# GNAT family N-acetyltransferase (Terrabacteria group): antibody Fv design log

Target, GNAT family N-acetyltransferase: MLENIIPDRCFMLLTDDSGTVLACGLGVLEGEYLGLFNIVTQEKFRNQGYGAKLIKNLLHWGKENGAKNSYL

Starting antibody Fv, heavy and light chains: VH: QVQLEQSGAEVKKPGSSVKVSCKASGPTLTSNDASWVRQAPGQGLEWMGRINLRSGITNYAQKFQGRVTFTADKSTATSYMELRSLKSEDTAVYYCARPSNGYYGVALGVWGLGTTVTVSS VL: DIVMTQSPLSLPVIPGEPASISCRSSQSKKKLKFHFGFDWYLQKPGQSPQLLIYLISNRASGVPDRFSGSGSGTDFTLTISRVEAEDVGVYYCLQSEDFPLLTFGGGTKLEIK

Here is the predicted structure of the unmutated complex.
């Protein structure tokens, strides 16, 4: 029943070039506010900036869809 | 089941404009993105651009910049594609397509049946 | 805009045999990839396109497991392990890594010998 969610959503994966998932996260855009949820970096890949890179790209998606503010 | 209902076929003269509509019906989609894609006879798919129906933000492929305008009426879940200064090479089927619900990223999971636009003198 | 080079243009196959379709992005190789999407679509004769694979390797709902996708760097592949007659049509890749701009490949016509 996930199909009934009203705000714009973006589920984003960050992988290396072999397809290994390094981090994932969800952006939800309500009005002009982008919420960031479930930002997860796999334990063995933590502390290498992957979470921050994922957040940066979710912010880009949000901006391209009308976000002017963000929160976590 | 979400359906994308497109306006009917059009026959146009060179130099004129065409405006094709695309209305979503059924359950509310979780993405407000809508893409327009055309296909000339015997040719491949050509992405024309997108619009976010909620914000009105548009992005056009370079080839169509300046000739195409997308608009939306979010109260009726309808997007519009207007292509101006029509030429015979604009004869094509014009599709609207949108992300489906679920975790498909921005992949175009829902497609209209297409609108045939024929440009001839 | 990114150019997607899809090959082969035409792919005649014998039913039951495997098939492989490639796409190459003009975008520079990236060590890390953000998956807005790199997708595969099938357009069967007389129909609208339908989504087969999203985010490089994930099958859309209802797509048989004989379809698989993979990718590395700028090169992406759709594989059909055993072609069936119903698989006839034109296959397109679509890149969205340059979101908000999307680009289709030129298409590969799969046909039965």

Each effect on binding given here comes from a computed interface score, not an experiment, and the structures are modelled too. Residues are numbered sequentially along each chain.

1. Round 1 makes two heavy-chain swaps: N32I in the first binding loop (CDR-H1) and Y103P in the third (CDR-H3). What Asn32 and Tyr103 touch is unknown, because the starting design has no modelled pose that can be trusted. Carrying N32I and Y103P, the binder is probably no different from the incumbent, which stays. The new pair has no reliable pose either. Ile gives up Asn's polar group and Pro gives up Tyr's ring, but without a pose neither loss can be tied to the target.

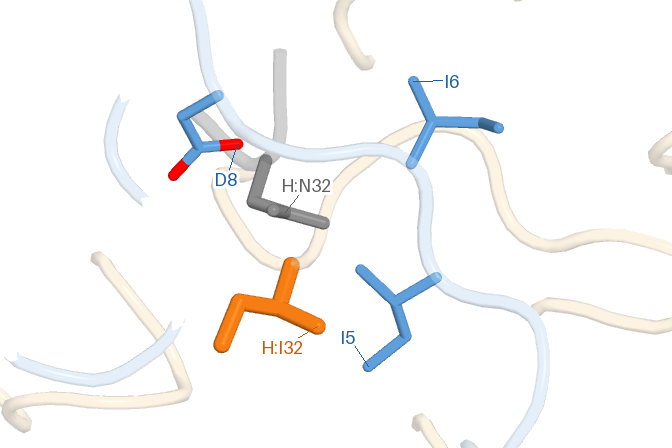
Heavy-chain N32I near the target's Ile5, Ile6 and Asp8, with the old side chain in gray, the new one in orange and the target's residues in blue. Each close-up shows one of several predicted models, with close polar atoms joined by dashes; a bond that most other predictions lack is treated as absent in the text.

2. Round 2 turns to CDR-H2, the second heavy-chain loop, with R54H and S55G. The contacts of Arg54 and Ser55 are equally uncertain in the incumbent. Binding to the target after R54H and S55G: unchanged, tentatively. The incumbent stays. No dependable contacts appear. His is shorter than Arg and carries less positive charge, and Gly has no side chain to offer, yet the model registers no cost.

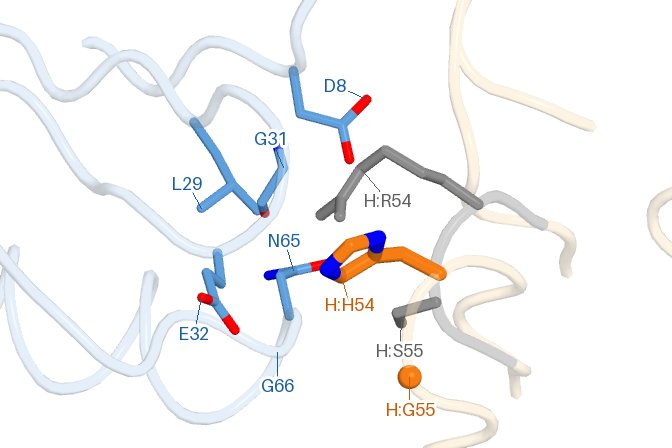
Heavy-chain R54H and S55G, with the target's Asp8, Leu29, Gly31, Glu32, Asn65 and Gly66.

3. Round 3 keeps to the same two heavy-chain positions with R54Q and S55N, again starting from residues whose contacts cannot be read. The variant is annotated as affinity-preserving, a prediction only, and the incumbent stays. The new side chains are no better placed. Gln54 is polar but uncharged and Asn55 is larger than Ser, so this pair differs chemically from His and Gly while sharing their result.

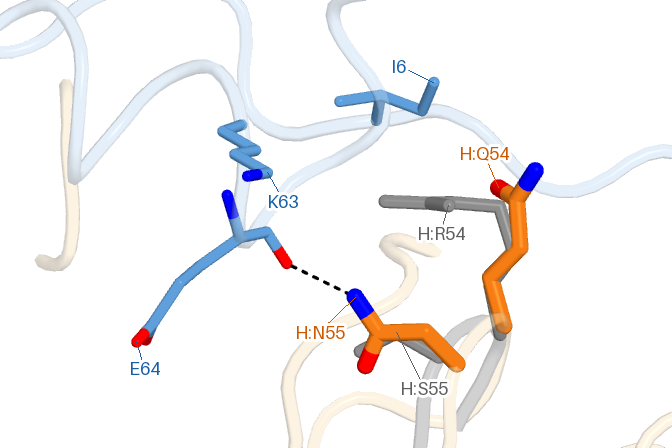
Heavy-chain R54Q and S55N, the old binder laid onto the new pose, with the target's Ile6, Lys63 and Glu64.

4. Round 4 pairs heavy-chain Y103E in CDR-H3 with light-chain F34L in CDR-L1, the first light-chain loop. Neither Tyr103 nor Phe34 has a trustworthy position against the target. Under Y103E and F34L, binding to the target is predicted to be unaffected, and the incumbent stays. The modelled pose remains unreliable. Two aromatic rings are gone, one replaced by a negative charge and one by a smaller greasy side chain, but the contacts give no way to judge either.

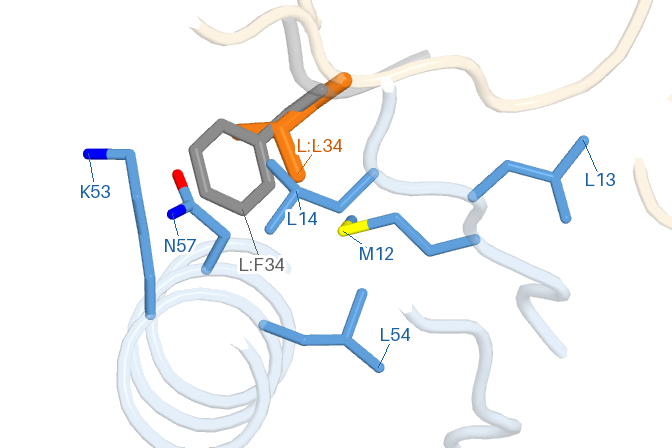
Light-chain F34L, with the target's Met12, Leu13, Leu14, Lys53, Leu54 and Asn57.

5. Round 5 combines heavy-chain G102Y in CDR-H3 with light-chain L32I in CDR-L1 and light-chain D98P in CDR-L3. None of the three original residues has a dependable contact to report. The variant's grip on the target is predicted to be no tighter or looser than before, so the incumbent stays. There is still no reliable pose, and the contacts cannot say whether the three swaps do nothing or offset one another.

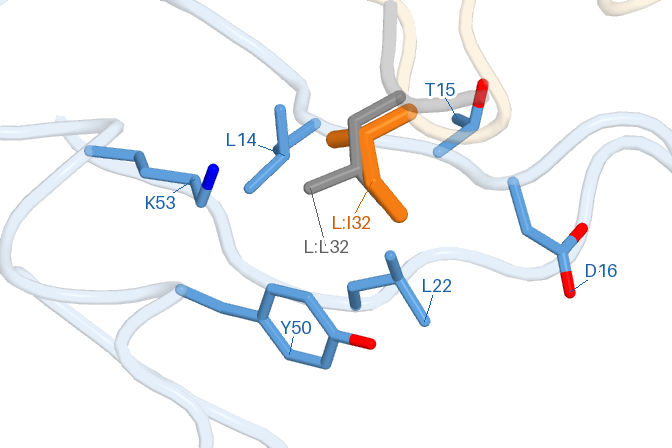
Light-chain L32I, with the target's Leu14, Thr15, Asp16, Leu22, Tyr50 and Lys53.

6. Round 6 is a single swap, heavy-chain N32H in CDR-H1, where Asn32's contacts are still unresolved. Once the N32H variant is adopted, the binder is predicted to bind the target as before, and the incumbent stays. His32 gains no trustworthy placement. It stays polar where the earlier Ile was greasy, and the computed result is the same.

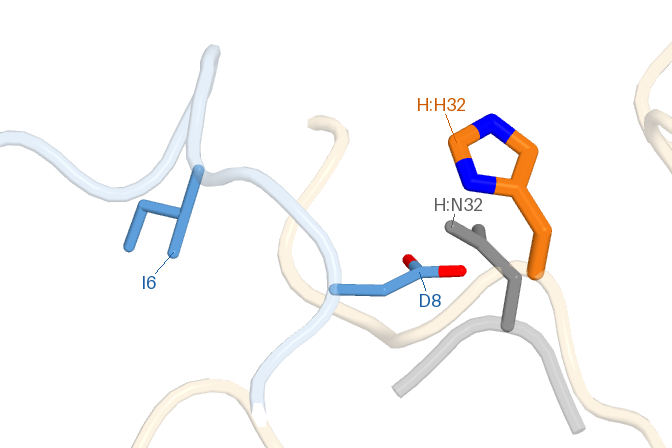
Heavy-chain N32H, with the target's Ile6 and Asp8.

7. Round 7 makes two heavy-chain swaps, L29I in CDR-H1 and G109S in CDR-H3. As before, the old residues' contacts cannot be read. Carrying L29I and G109S, the binder is probably a far stronger binder than the incumbent, and it takes over that role. The model now settles on a believable pose, yet neither Ile29 nor Ser109 keeps a lasting contact with the target. The contacts therefore don't explain the gain, and nothing here divides it between the two swaps.

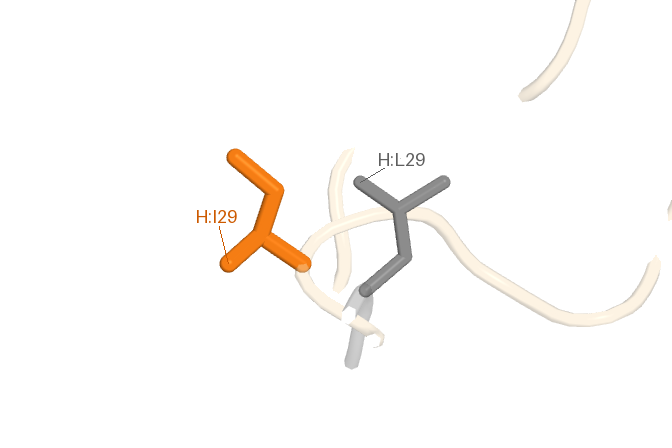
Heavy-chain L29I, with no target residue close enough to be drawn.

8. Round 8 applies heavy-chain G102Y and G105S in CDR-H3 together with light-chain F38L in CDR-L1. In the incumbent, Gly102 and Gly105 form backbone-to-backbone hydrogen bonds with the target's Arg9 and Phe11, while Phe38 has no lasting target contact. Binding to the target after these swaps: greatly reduced, tentatively. The incumbent stays. The pose shifts, both backbone bonds disappear, and Tyr102 and Ser105 have only glancing contact with Arg9. Side chains added to the glycines may crowd the close backbone approach, though F38L could share the blame.

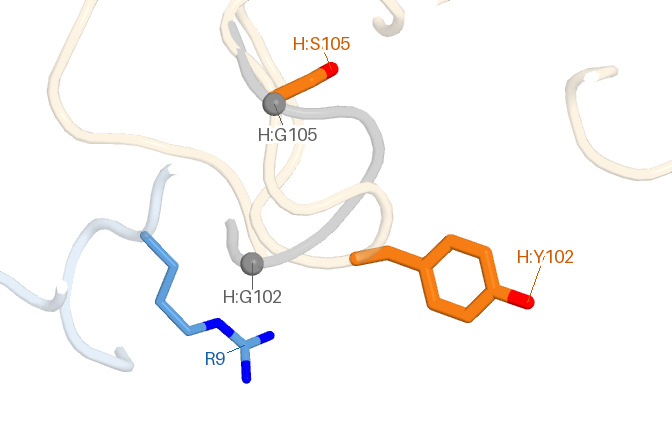
Heavy-chain G102Y and G105S, the old binder laid onto the new pose, with the target's Arg9.

9. Round 9 joins heavy-chain V106Y in CDR-H3 to light-chain F34L in CDR-L1. Val106 only grazes the target's Cys10 and Trp61, whereas Phe34 rests against its Leu14, Leu22, Tyr50 and Lys53. The variant is annotated as strongly affinity-lowering, again a prediction, and the incumbent stays. Tyr106 does gain hydrogen bonds to Trp61 and Asn65, but the pose shifts and heavy-chain Asn101 loses its contacts with Pro7, Asp8 and Arg9. The bulkier Tyr may displace the loop, and the lost ring at 34 may also matter; the pair cannot be separated.

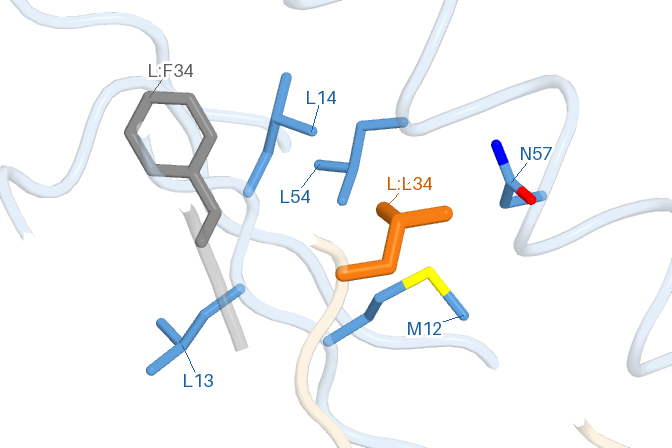
Light-chain F34L, the old binder laid onto the new pose, with the target's Met12, Leu13, Leu14, Leu54 and Asn57.

10. Round 10 is all light-chain: F34Y in CDR-L1, L55F in CDR-L2 and L101P in CDR-L3. Phe34 has the contacts just described, Leu55 lies against the target's Leu13 and Thr15, and Leu101 has no lasting contact. Under these swaps, binding to the target is predicted to be unaffected, and the incumbent stays. The pose shifts. Tyr34 now meets Met12, Leu14, Lys53 and Asn57, with a hydrogen bond to Asn57, and Phe55 covers Phe11 and Leu13. These gains may be offset by losses elsewhere, including heavy-chain Asn32's contacts with Asp8.

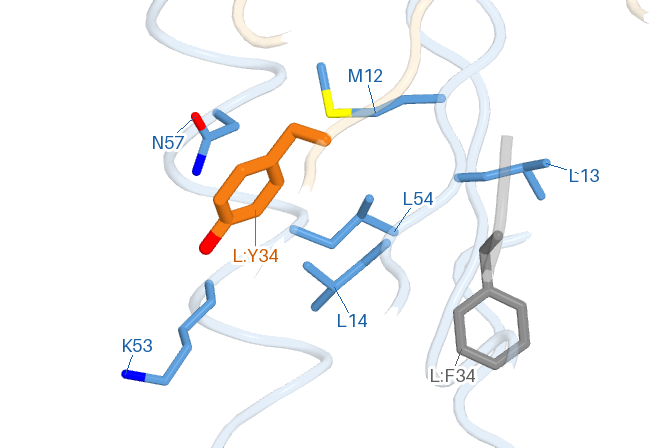
Light-chain F34Y, the old binder laid onto the new pose, with the target's Met12, Leu13, Leu14, Lys53, Leu54 and Asn57.

11. Round 11 tests light-chain L55F by itself, replacing the Leu that touches the target's Leu13 and Thr15. The L55F variant's grip on the target is predicted to be looser than before, so the incumbent stays. Phe55 again reaches Phe11 and Leu13, but light-chain Phe34 loses Leu22 and Tyr50, and light-chain His35 loses a backbone-to-backbone hydrogen bond with Thr15. The larger ring may disturb neighboring contacts when nothing else changes with it.

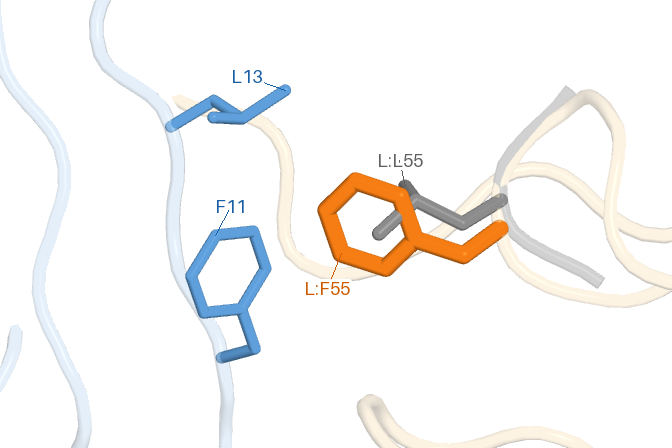
Light-chain L55F, the old binder laid onto the new pose, with the target's Phe11 and Leu13.

12. Round 12 makes three light-chain swaps: F34Y and F36M in CDR-L1 and L55F in CDR-L2. Phe34 and Leu55 have the contacts already given, and Phe36 sits against the target's Met12, Leu14, Leu54 and Asn57. Once this variant is adopted, the binder is predicted to bind the target more tightly, and it becomes the incumbent. Tyr34 and Phe55 make the same contacts as in round 10, while Met36 moves to Cys10, Met12 and Trp61. Met's flexible, greasy side chain plausibly suits that patch, but the gain belongs to the trio.

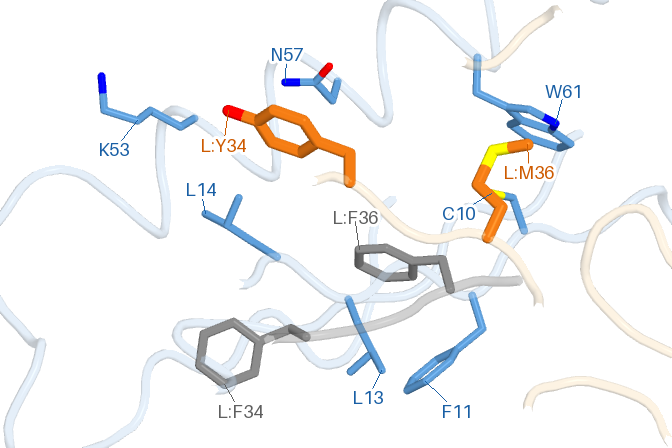
Light-chain F34Y and F36M, the old binder laid onto the new pose, with the target's Cys10, Phe11, Leu13, Leu14, Lys53, Asn57 and Trp61.

13. Round 13 reverses two of those light-chain swaps, Y34F and F55L, and keeps Met36. Tyr34 touches the target's Met12, Leu14, Lys53 and Asn57 and hydrogen-bonds to Asn57; Phe55 covers Phe11 and Leu13. Carrying Y34F and F55L, the binder is probably a weaker binder than the incumbent, which stays. Phe34 keeps the greasy contacts and adds Leu54 but loses the hydrogen bond, and Leu55 keeps only Phe11. Less polar reach at 34 and less surface at 55 may both contribute.

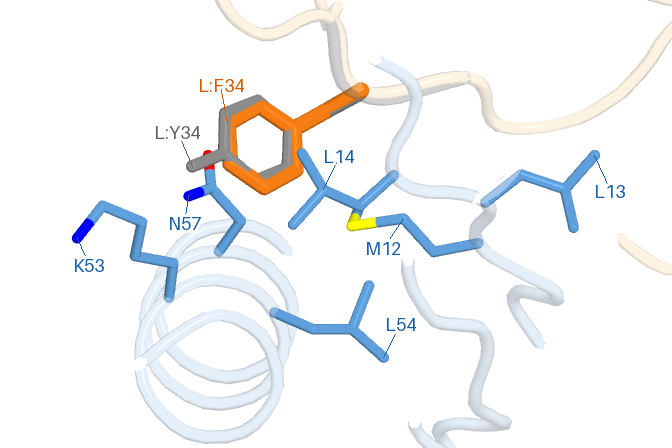
Light-chain Y34F, with the target's Met12, Leu13, Leu14, Lys53, Leu54 and Asn57.

14. Round 14 is a single heavy-chain swap, A34V in CDR-H1, at a residue with no lasting target contact. Binding to the target after A34V: improved, tentatively. The variant becomes the incumbent. Val34 doesn't touch the target either. Nearby, however, heavy-chain Thr30 gains backbone-to-backbone hydrogen bonds with Asn4 and Ile6, and Asn32 gains one to Asp8, while Gly105 loses its backbone bond with Arg9. The larger greasy side chain may help settle the loop from behind.

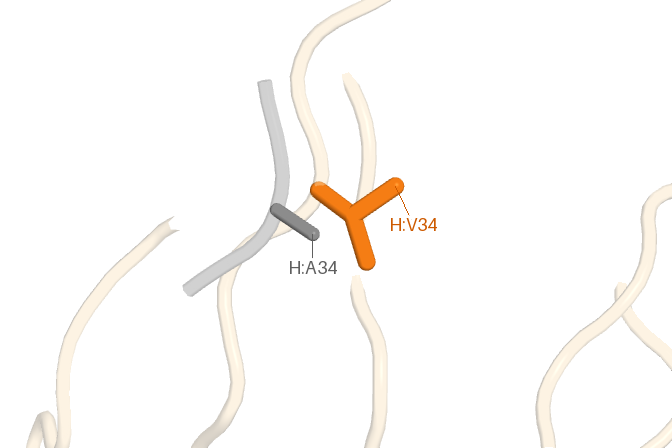
Heavy-chain A34V, with no target residue close enough to be drawn.

15. Round 15 tries light-chain F38L alone, in CDR-L1, where Phe38 has no lasting contact with the target. The variant is annotated as affinity-lowering, as a prediction, and the incumbent stays. Leu38 has no lasting contact either, so the contacts don't explain the loss. Perhaps the smaller, non-aromatic side chain supports its own loop less well.

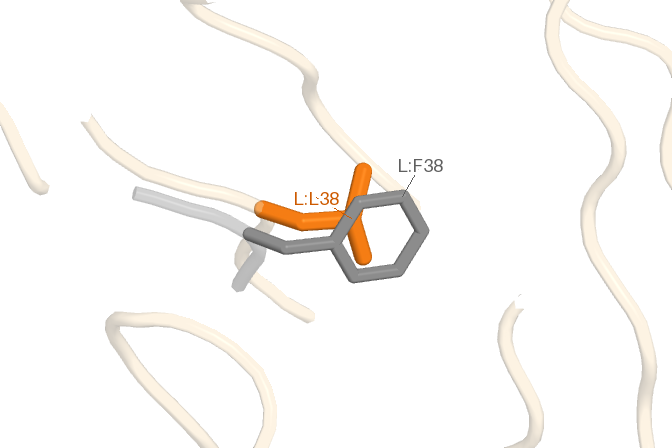
Light-chain F38L, with no target residue close enough to be drawn.

The best design overall is the round 14 variant, predicted to bind far better than the starting design.

Final design, heavy and light chains: VH: QVQLEQSGAEVKKPGSSVKVSCKASGPTITSNDVSWVRQAPGQGLEWMGRINLRSGITNYAQKFQGRVTFTADKSTATSYMELRSLKSEDTAVYYCARPSNGYYGVALSVWGLGTTVTVSS VL: DIVMTQSPLSLPVIPGEPASISCRSSQSKKKLKYHMGFDWYLQKPGQSPQLLIYFISNRASGVPDRFSGSGSGTDFTLTISRVEAEDVGVYYCLQSEDFPLLTFGGGTKLEIK

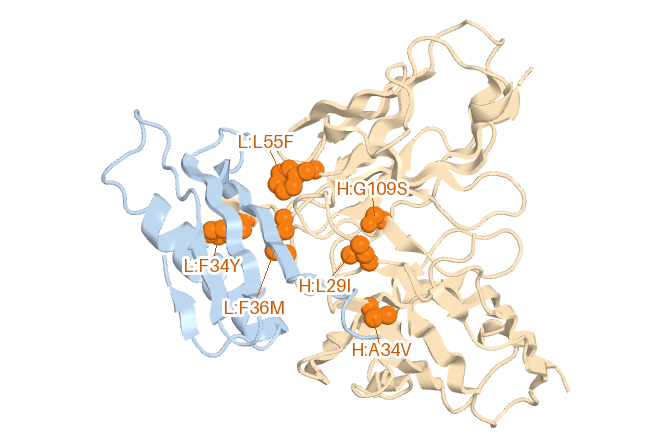
The whole final complex, target in pale blue and binder in pale orange, with the side chains that differ from the start shown as orange spheres.

What this target wants from a binder

On the light chain, the predictions favor a greasy, largely aromatic surface. Position 34 calls for a ring against Met12, Leu14, Lys53 and Asn57; Tyr is favored over Phe only in company with Phe55. Phe55 covers Phe11 and Leu13, but it pays off only alongside Tyr34 and Met36, and looks harmful alone. Met36 suits Cys10, Met12 and Trp61, though its own share is untested.

On the heavy chain, the first two loops call for polar side chains. Ser31 and Asn32 meet the acidic Asp8, while Arg50, Asn52, Arg54 and Asn59 hydrogen-bond around Gly31, Glu64 and Asn65. Swaps at 32 and 54 were tried only before a reliable pose existed, so those preferences rest on contacts alone.

Residues away from the target count too: the predictions favor Val over Ala at heavy-chain 34 and Phe over Leu at light-chain 38. Ile29 and Ser109 are favored as a pair.

It seems wise to avoid adding side chains at heavy-chain Gly102 and Gly105, or bulk at Val106, although those losses came with other swaps. Round 9 also cautions that new hydrogen bonds don't guarantee a better predicted binder if the rest of the pose shifts.